# Reviewing a minibinder for an Acidihalobacter DUF302 protein

Target, a DUF302 domain-containing protein from Acidihalobacter: MISLLVVGLLGAEPAFAAKVTHIDIPATVVKLPLAKGVTPSEAIQSMKLRANFLNFKLVAHQDLSAQLKAMGAKHVRTLDIYQFCKPTVAYEMVSFNMAYAAYLPCRIAVVQGKHGHYWLTMLNPKLLLSRKMPPALKKSADSVIAGLMKIIKAGADGAL

Starting binder, 63 residues: MADDLNPDEKDVYNQAIFIIEQQGLDSAEDEEFLIDAFIDDEDMDPDEIRRVVRRAFDDYRRR

Structure prediction before any mutation:
Amino acid sequence: MISLLVVGLLGAEPAFAAKVTHIDIPATVVKLPLAKGVTPSEAIQSMKLRANFLNFKLVAHQDLSAQLKAMGAKHVRTLDIYQFCKPTVAYEMVSFNMAYAAYLPCRIAVVQGKHGHYWLTMLNPKLLLSRKMPPALKKSADSVIAGLMKIIKAGADGAL
Amino acid sequence: MADDLNPDEKDVYNQAIFIIEQQGLDSAEDEEFLIDAFIDDEDMDPDEIRRVVRRAFDDYRRR
């Protein structure tokens, strides 16, 4: 009697306690270097203009390099983060599955390398699609994904 | 398609293919610019980056 219950409990406990995995972070992102002659200021302006044209809202800006300089750091490379979204679609995705609140609103970061090249980077937004999404939500999500790709490309190209 | 590449090389290769496509890169000057940008971003040996990025350009041109 007692041994049957103990076997059932033992089978469940080790599986729950042992599961820690790491993702390959570079494989989850889109990165584009700024094209030759494009400044970070031009890239940011291009992103803002393209986002506005596509009816994305700039909902947050985090200038981490400025924050580090204000804290007394010297020789801080650029780390400047912009969040663009369509808030209604983001809200619908979170309503579908609250785990999306950990990923939304999507962010595009301006990052400076050791020798001064600038990159734009974001989570590959195609990773946010789920086979379980209702078709109407998936259509909206696909549109937002296409828009984010256009925004990051406009920034990298310095395109207005 | 990049089965002979280790994980770090595969990441650079895939990113390079994407950038070549998105930015329409083709010239030898474009190739050297992208190599320099990746050297600035990655901890990988610069000679390995050159080999991987040049392979990405070669493979893209064959598509």

The site includes a strand with V30, K31, L32 and P33, which leads into a loop running from L34 to K36. Beside it lie W119 and a turn spanning G113 to H117, while target helices contribute P26, M149, K153 and A156. The binder's first helix lays F18 and I19 against the target's L32 and its neighbors. Its second helix covers W119 and reaches the turn.

All structures here are computer models, and every effect on binding is a prediction from those models, not a measurement. Each trial modifies the baseline, the best design up to that point, and is compared with it.

## The second helix and the target's loops

Trial 1 swaps D to E at position 40. The binder's D40 sits in the target's turn, hydrogen bonding to the backbone from K114 through H117 and to the H117 side chain. Predicted affinity falls, and the baseline stands. E40 keeps part of the network but loses the target's K114 and the bond to the H117 side chain, and the binder's D43 loses its salt bridge with K114. The extra methylene probably makes the carboxylate a poorer fit for the turn.

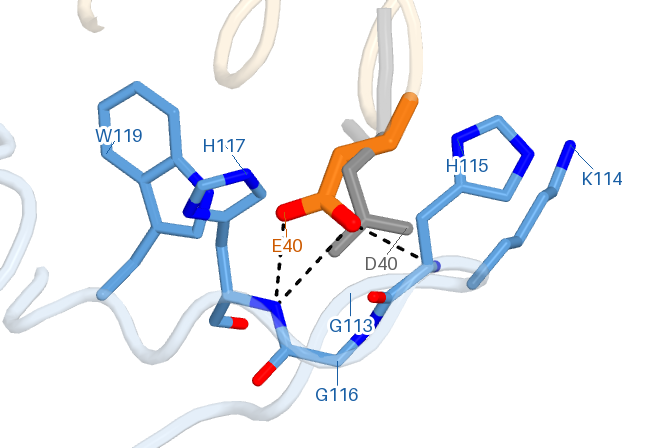
D to E at position 40 beside target residues G113 to H117 and W119, with the old side chain in gray, the new one in orange and the target's residues in blue. The close-ups each come from a single predicted structure, whose polar contacts are dashed; the text goes by what most predictions agree on, which may be fewer bonds.

Trial 2 changes F to Y at position 33, where the binder's ring rests against the target's P33, K36 and H117. The swap is predicted to improve binding and joins the baseline. Y33 still lies against K36 and H117, trades P33 for A35, and forms a hydrogen bond to the target's L34 backbone. The likely benefit is that the hydroxyl finds a polar partner while the ring continues to pack.

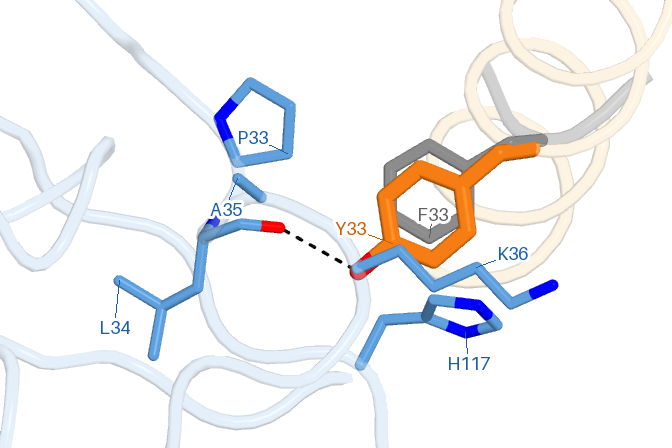
F to Y at position 33, with the target's P33, L34, A35, K36 and H117.

Trial 3 combines Q to A at position 23 with D to A at position 40. The binder's Q23 hydrogen bonds to the target's P33 backbone, and D40 holds the turn. Predicted affinity falls sharply, so neither is kept. The model cannot place this binder reliably, leaving no new contacts to examine. Alanine can make neither residue's side-chain hydrogen bonds, a plausible cause, though the two losses cannot be separated.

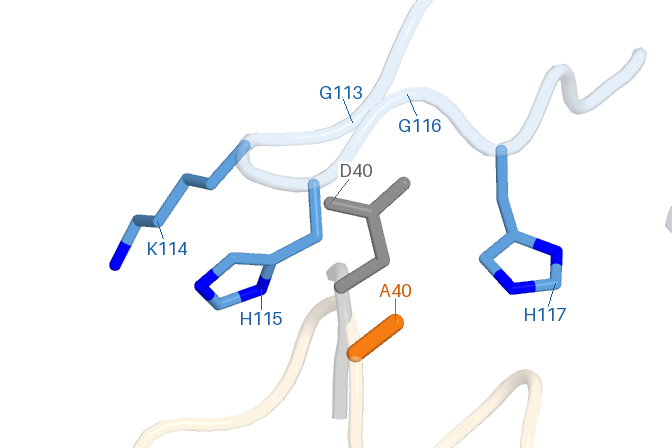
D to A at position 40, with the target's turn from G113 to H117.

Trial 4 makes two swaps, I to V at position 39 and D to E at position 41. The binder's I39 only grazes the target's K114, while D41 forms a salt bridge with the target's K31 and lies against W119. Together they are predicted to be harmless, but bring no gain and are not adopted. V39 remains marginal, and E41 preserves both interactions. A flexible lysine can presumably meet an acid of either length.

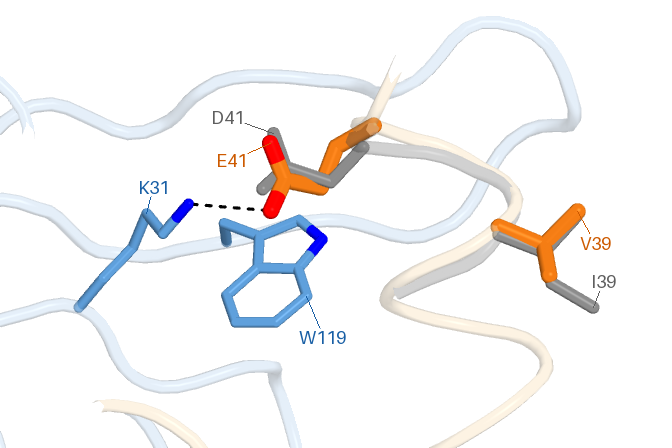
D to E at position 41 and I to V at position 39, with the target's K31 and W119.

## The face around L32 and W119

Trial 5 pairs D to H at position 11 with I to W at position 19. The binder's D11 touches the target's P26 and sits near the like-charged D24, while I19 nestles against L32, P33 and W119. This design is predicted to bind far worse and is dropped. No dependable binding geometry emerges. Tryptophan may be too large for the space isoleucine fills, but a contribution from histidine cannot be excluded.

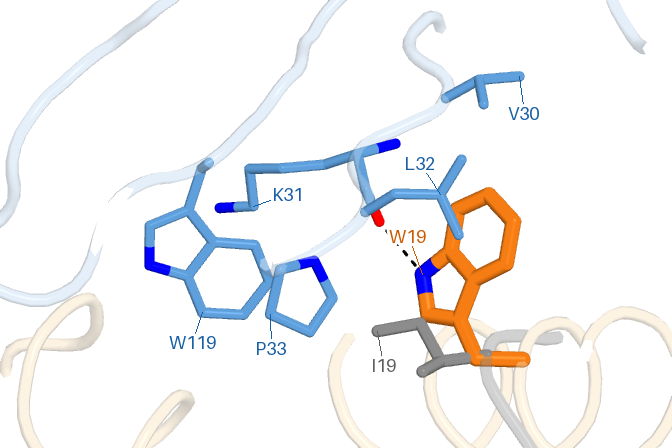
I to W at position 19, with target residues V30 to P33 and W119.

Trial 6 swaps D to E at position 11 and A to Y at position 37. The binder's D11 lies by the target's P26 and D24, and A37 sits against the target's H117 and W119, hydrogen bonding to W119 through its own backbone. The pair is predicted to impair binding, and the baseline is unchanged. E11 still touches P26. Y37 reaches further, adding contact with the target's P33 and hydrogen bonds to the L34 and Y118 backbones. However, its backbone bond to W119 disappears, and the binder's F18, I19 and Y33 lose the target's M149, L32 and H117, respectively. The large ring may gain its contacts by displacing the rest of the binder, although it is not tested alone.

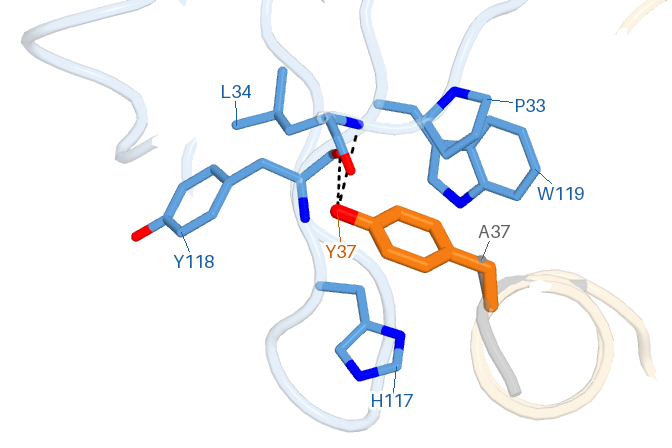
A to Y at position 37, with the target's P33, L34, H117, Y118 and W119.

## The turn and its neighboring strand

Trial 7 changes D to Y at position 40, replacing the carboxylate that bonds to the target's turn backbone and to the H115 and H117 side chains. The swap is predicted to be very harmful and is discarded. Y40 manages only contact with H115 and a bond from its own backbone to K114. The binder shifts: D36 and D41 find new partners in the turn, but Q15 and D41 let go of the target's K31, and A37 loses its bond to W119. A bulky ring apparently cannot stand in for a compact hydrogen-bond acceptor here.

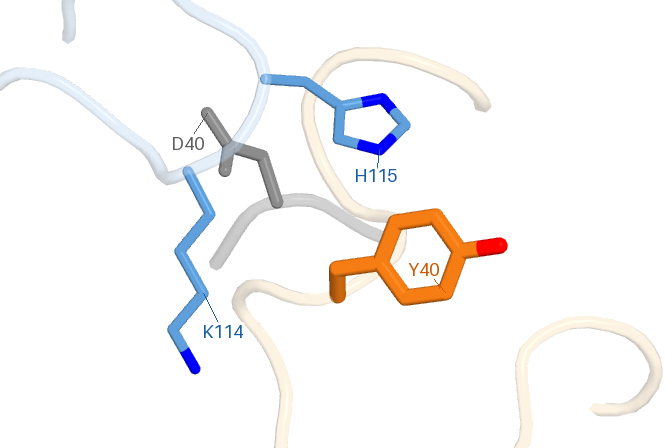
D to Y at position 40 near the target's K114 and H115, with the old binder laid onto the new pose.

Trial 8 brings together I to F at position 19 and Q to W at position 23. The binder's I19 contacts the target's L32, P33 and W119, and Q23 bonds to the P33 backbone. Predicted affinity drops steeply, and both swaps are left behind. The binder's placement becomes too uncertain to interpret. Two aromatic rings one helical turn apart may crowd the strand, though either could be responsible.

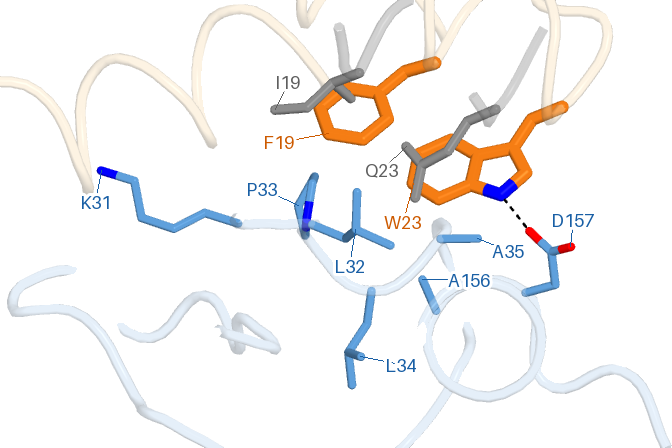
Q to W at position 23 and I to F at position 19, with target residues K31 to A35, A156 and D157.

## The rim and the binder's third helix

Trial 9 swaps Q to E at position 22. The binder's Q22 leans on the target's L32, and its backbone hydrogen bonds to the target's K153. Predicted affinity holds about steady, so Q22 stays. E22 retains the backbone bond, loses the L32 contact and gains no salt bridge with the nearby lysine. This suggests that the side chain contributes little.

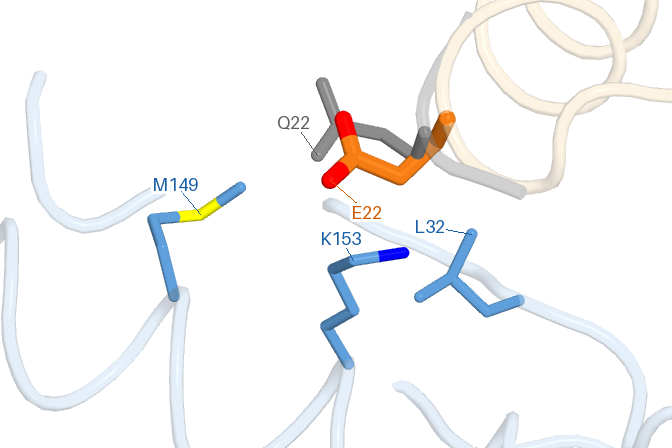
Q to E at position 22, with the target's L32, M149 and K153.

Trial 10 changes D to A at position 47, a residue in the binder's third helix with no consistent target contact. The design is predicted to bind about as well as the baseline, which is retained. A47 makes no lasting contact either, as expected for a position outside the interface.

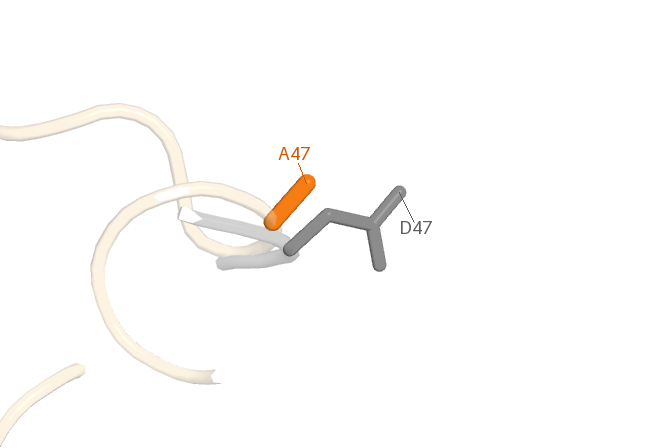
D to A at position 47, with no target residue close enough to be drawn.

## Around the target's P33 to K36

Trial 11 swaps Y to L at position 33. The binder's Y33 bonds to the target's L34 backbone and rests on A35, K36 and H117. Leucine is predicted to bind worse, so tyrosine remains. L33 touches only K36, and the binder's A37 loses its bond to the target's W119. Leucine probably lacks both the breadth to span the two target segments and the polar tip to engage the backbone.

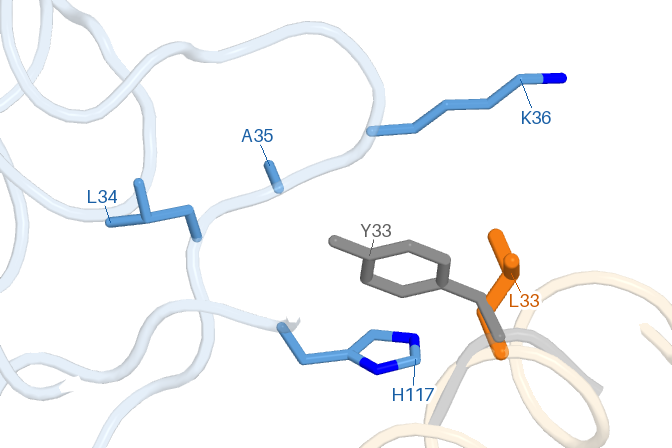
Y to L at position 33, with the target's L34, A35, K36 and H117.

Trial 12 combines D to N at position 11 with Q to M at position 23. The binder's D11 touches the target's P26 close to the acidic D24, and Q23 bonds to the target's P33 backbone. Predicted affinity rises, and both swaps are carried forward. N11 keeps the P26 contact without the like charge. M23 gives up the hydrogen bond and settles against the target's L32, P33, A35 and A156, while the binder's Q22 loses its backbone bond to K153. Relief of repulsion and a flexible nonpolar chain on a nonpolar patch are both plausible gains, and the trial does not distinguish them.

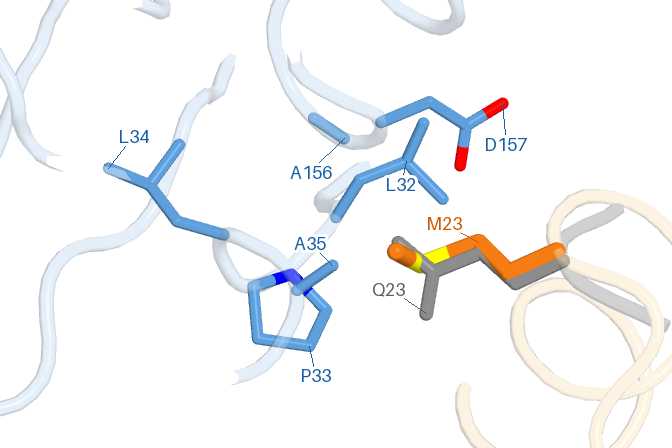
Q to M at position 23, with target residues L32 to A35, A156 and D157.

## Along the second helix

Trial 13 swaps Y to F at position 33 and D to R at position 40. The binder's Y33 bonds to the target's L34 backbone and packs beside it, while D40 grips the turn. The combination is predicted to impair binding severely and is set aside. F33 touches only the target's P33. R40 lies against H115 and H117 but loses aspartate's network, and the binder's D41 salt bridge to K31 and A37 bond to W119 also go. Trial 2 suggests that removing the hydroxyl costs something, and a long, positive side chain probably suits the turn poorly as well.

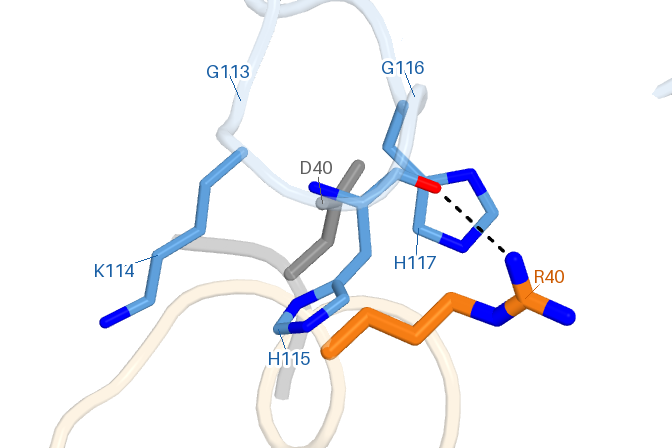
D to R at position 40, with target residues G113 to H117.

Trial 14 pairs E to Q at position 29 with D to E at position 40. The binder's E29 forms a salt bridge with the target's K36, and D40 engages the turn from G113 to H117. The design is predicted to bind worse, leaving the baseline in place. Q29 has no stable partner, and E40 again loses the target's K114. Since glutamate at position 40 is already predicted to be harmful alone, the value of the K36 salt bridge remains unclear.

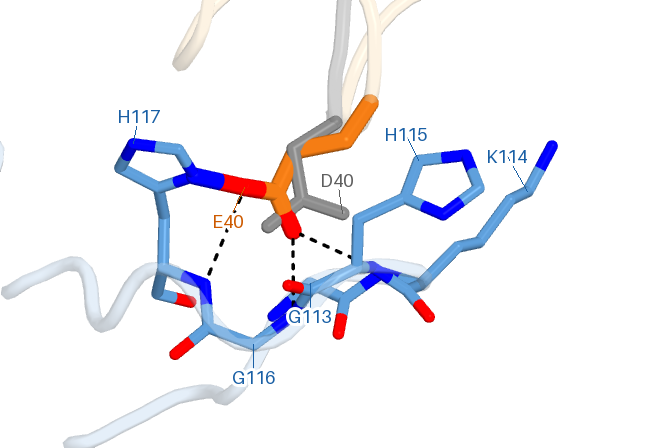
D to E at position 40, with the target's G113, K114, H115, G116 and H117.

Trial 15 changes D to E at position 36, where the binder just brushes the target's H117. Predicted affinity is essentially unchanged, and the swap is not taken up. E36 is equally peripheral, which probably explains the tolerance. Elsewhere, the binder's Q15 trades its hydrogen bond to the target's K31 for one to the V29 backbone.

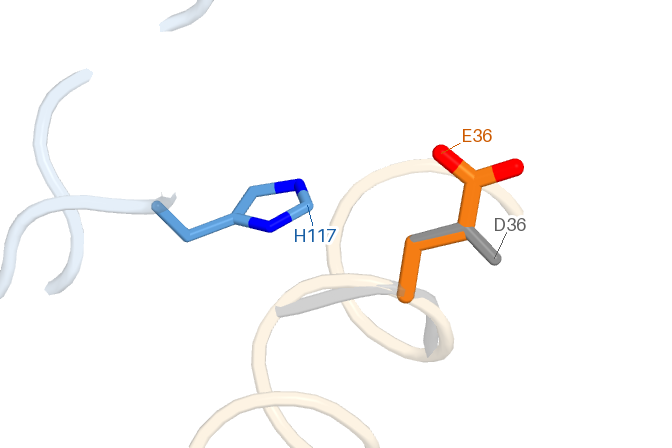
D to E at position 36, with the target's H117.

## The edges near D24 and K31

Trial 16 swaps P to L at position 7 and E to V at position 42. The binder's P7 has no regular contact with the target, while E42 forms a salt bridge with the target's K31. The pair is predicted to be helpful and becomes the baseline. L7 now packs against the target's D24, and V42 makes no persistent contact. The binder's Q15 moves from K31 to the target's P26 backbone, and N11 hydrogen bonds to D24. Leucine may extend the first helix's footprint, while the binder's D41 still pairs with K31 and may make E42 dispensable. Neither swap is tested separately.

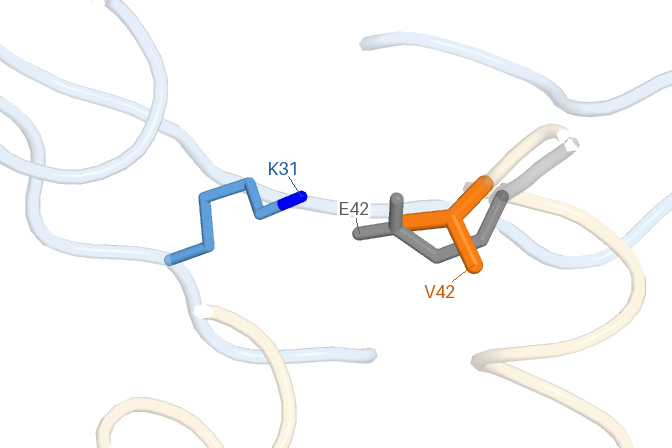
E to V at position 42, with the target's K31.

## What the target wants

The best design overall comes from trial 16 and carries L7, N11, M23, Y33 and V42. It is predicted to bind far better than the starting binder, and its interface is modeled with confidence.

Final binder: MADDLNLDEKNVYNQAIFIIEQMGLDSAEDEEYLIDAFIDDVDMDPDEIRRVVRRAFDDYRRR

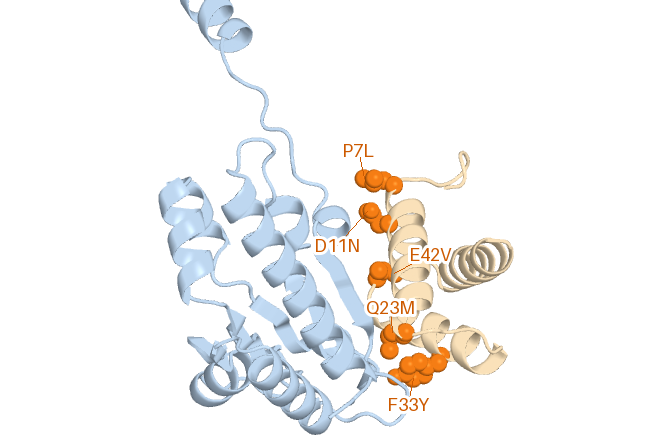
The whole final complex, with the target in pale blue, the binder in pale orange and the side chains that differ from the start as orange spheres.

The predictions favor two precise contacts on the binder's second helix. Position 40 wants aspartate, whose short carboxylate fits the backbone of the target's G113 to H117 turn. Every design that replaces it is predicted to bind worse, even with glutamate. Position 33 favors tyrosine over phenylalanine or leucine, apparently because it both packs and bonds to the target's L34 backbone.

The modeled nonpolar core sets the binder's F18, I19, M23, A37 and F38 against the target's V30, L32, P33, M149, A156 and W119. Methionine at position 23 and neutral asparagine at position 11 are favored as a pair, as are leucine at position 7 and valine at position 42. The binder's acids at positions 29 and 41 face the target's K36 and K31 and are reasonable to keep, though their individual worth is unproven. Positions 22, 36, 39 and 47 tolerate the swaps tried.

The predictions argue against disturbing D40 and against adding aromatic bulk at positions 19, 23 or 37, with the caveat that those three were enlarged only in paired swaps. This target appears to favor side chains that fill the available space while leaving both binder helices seated.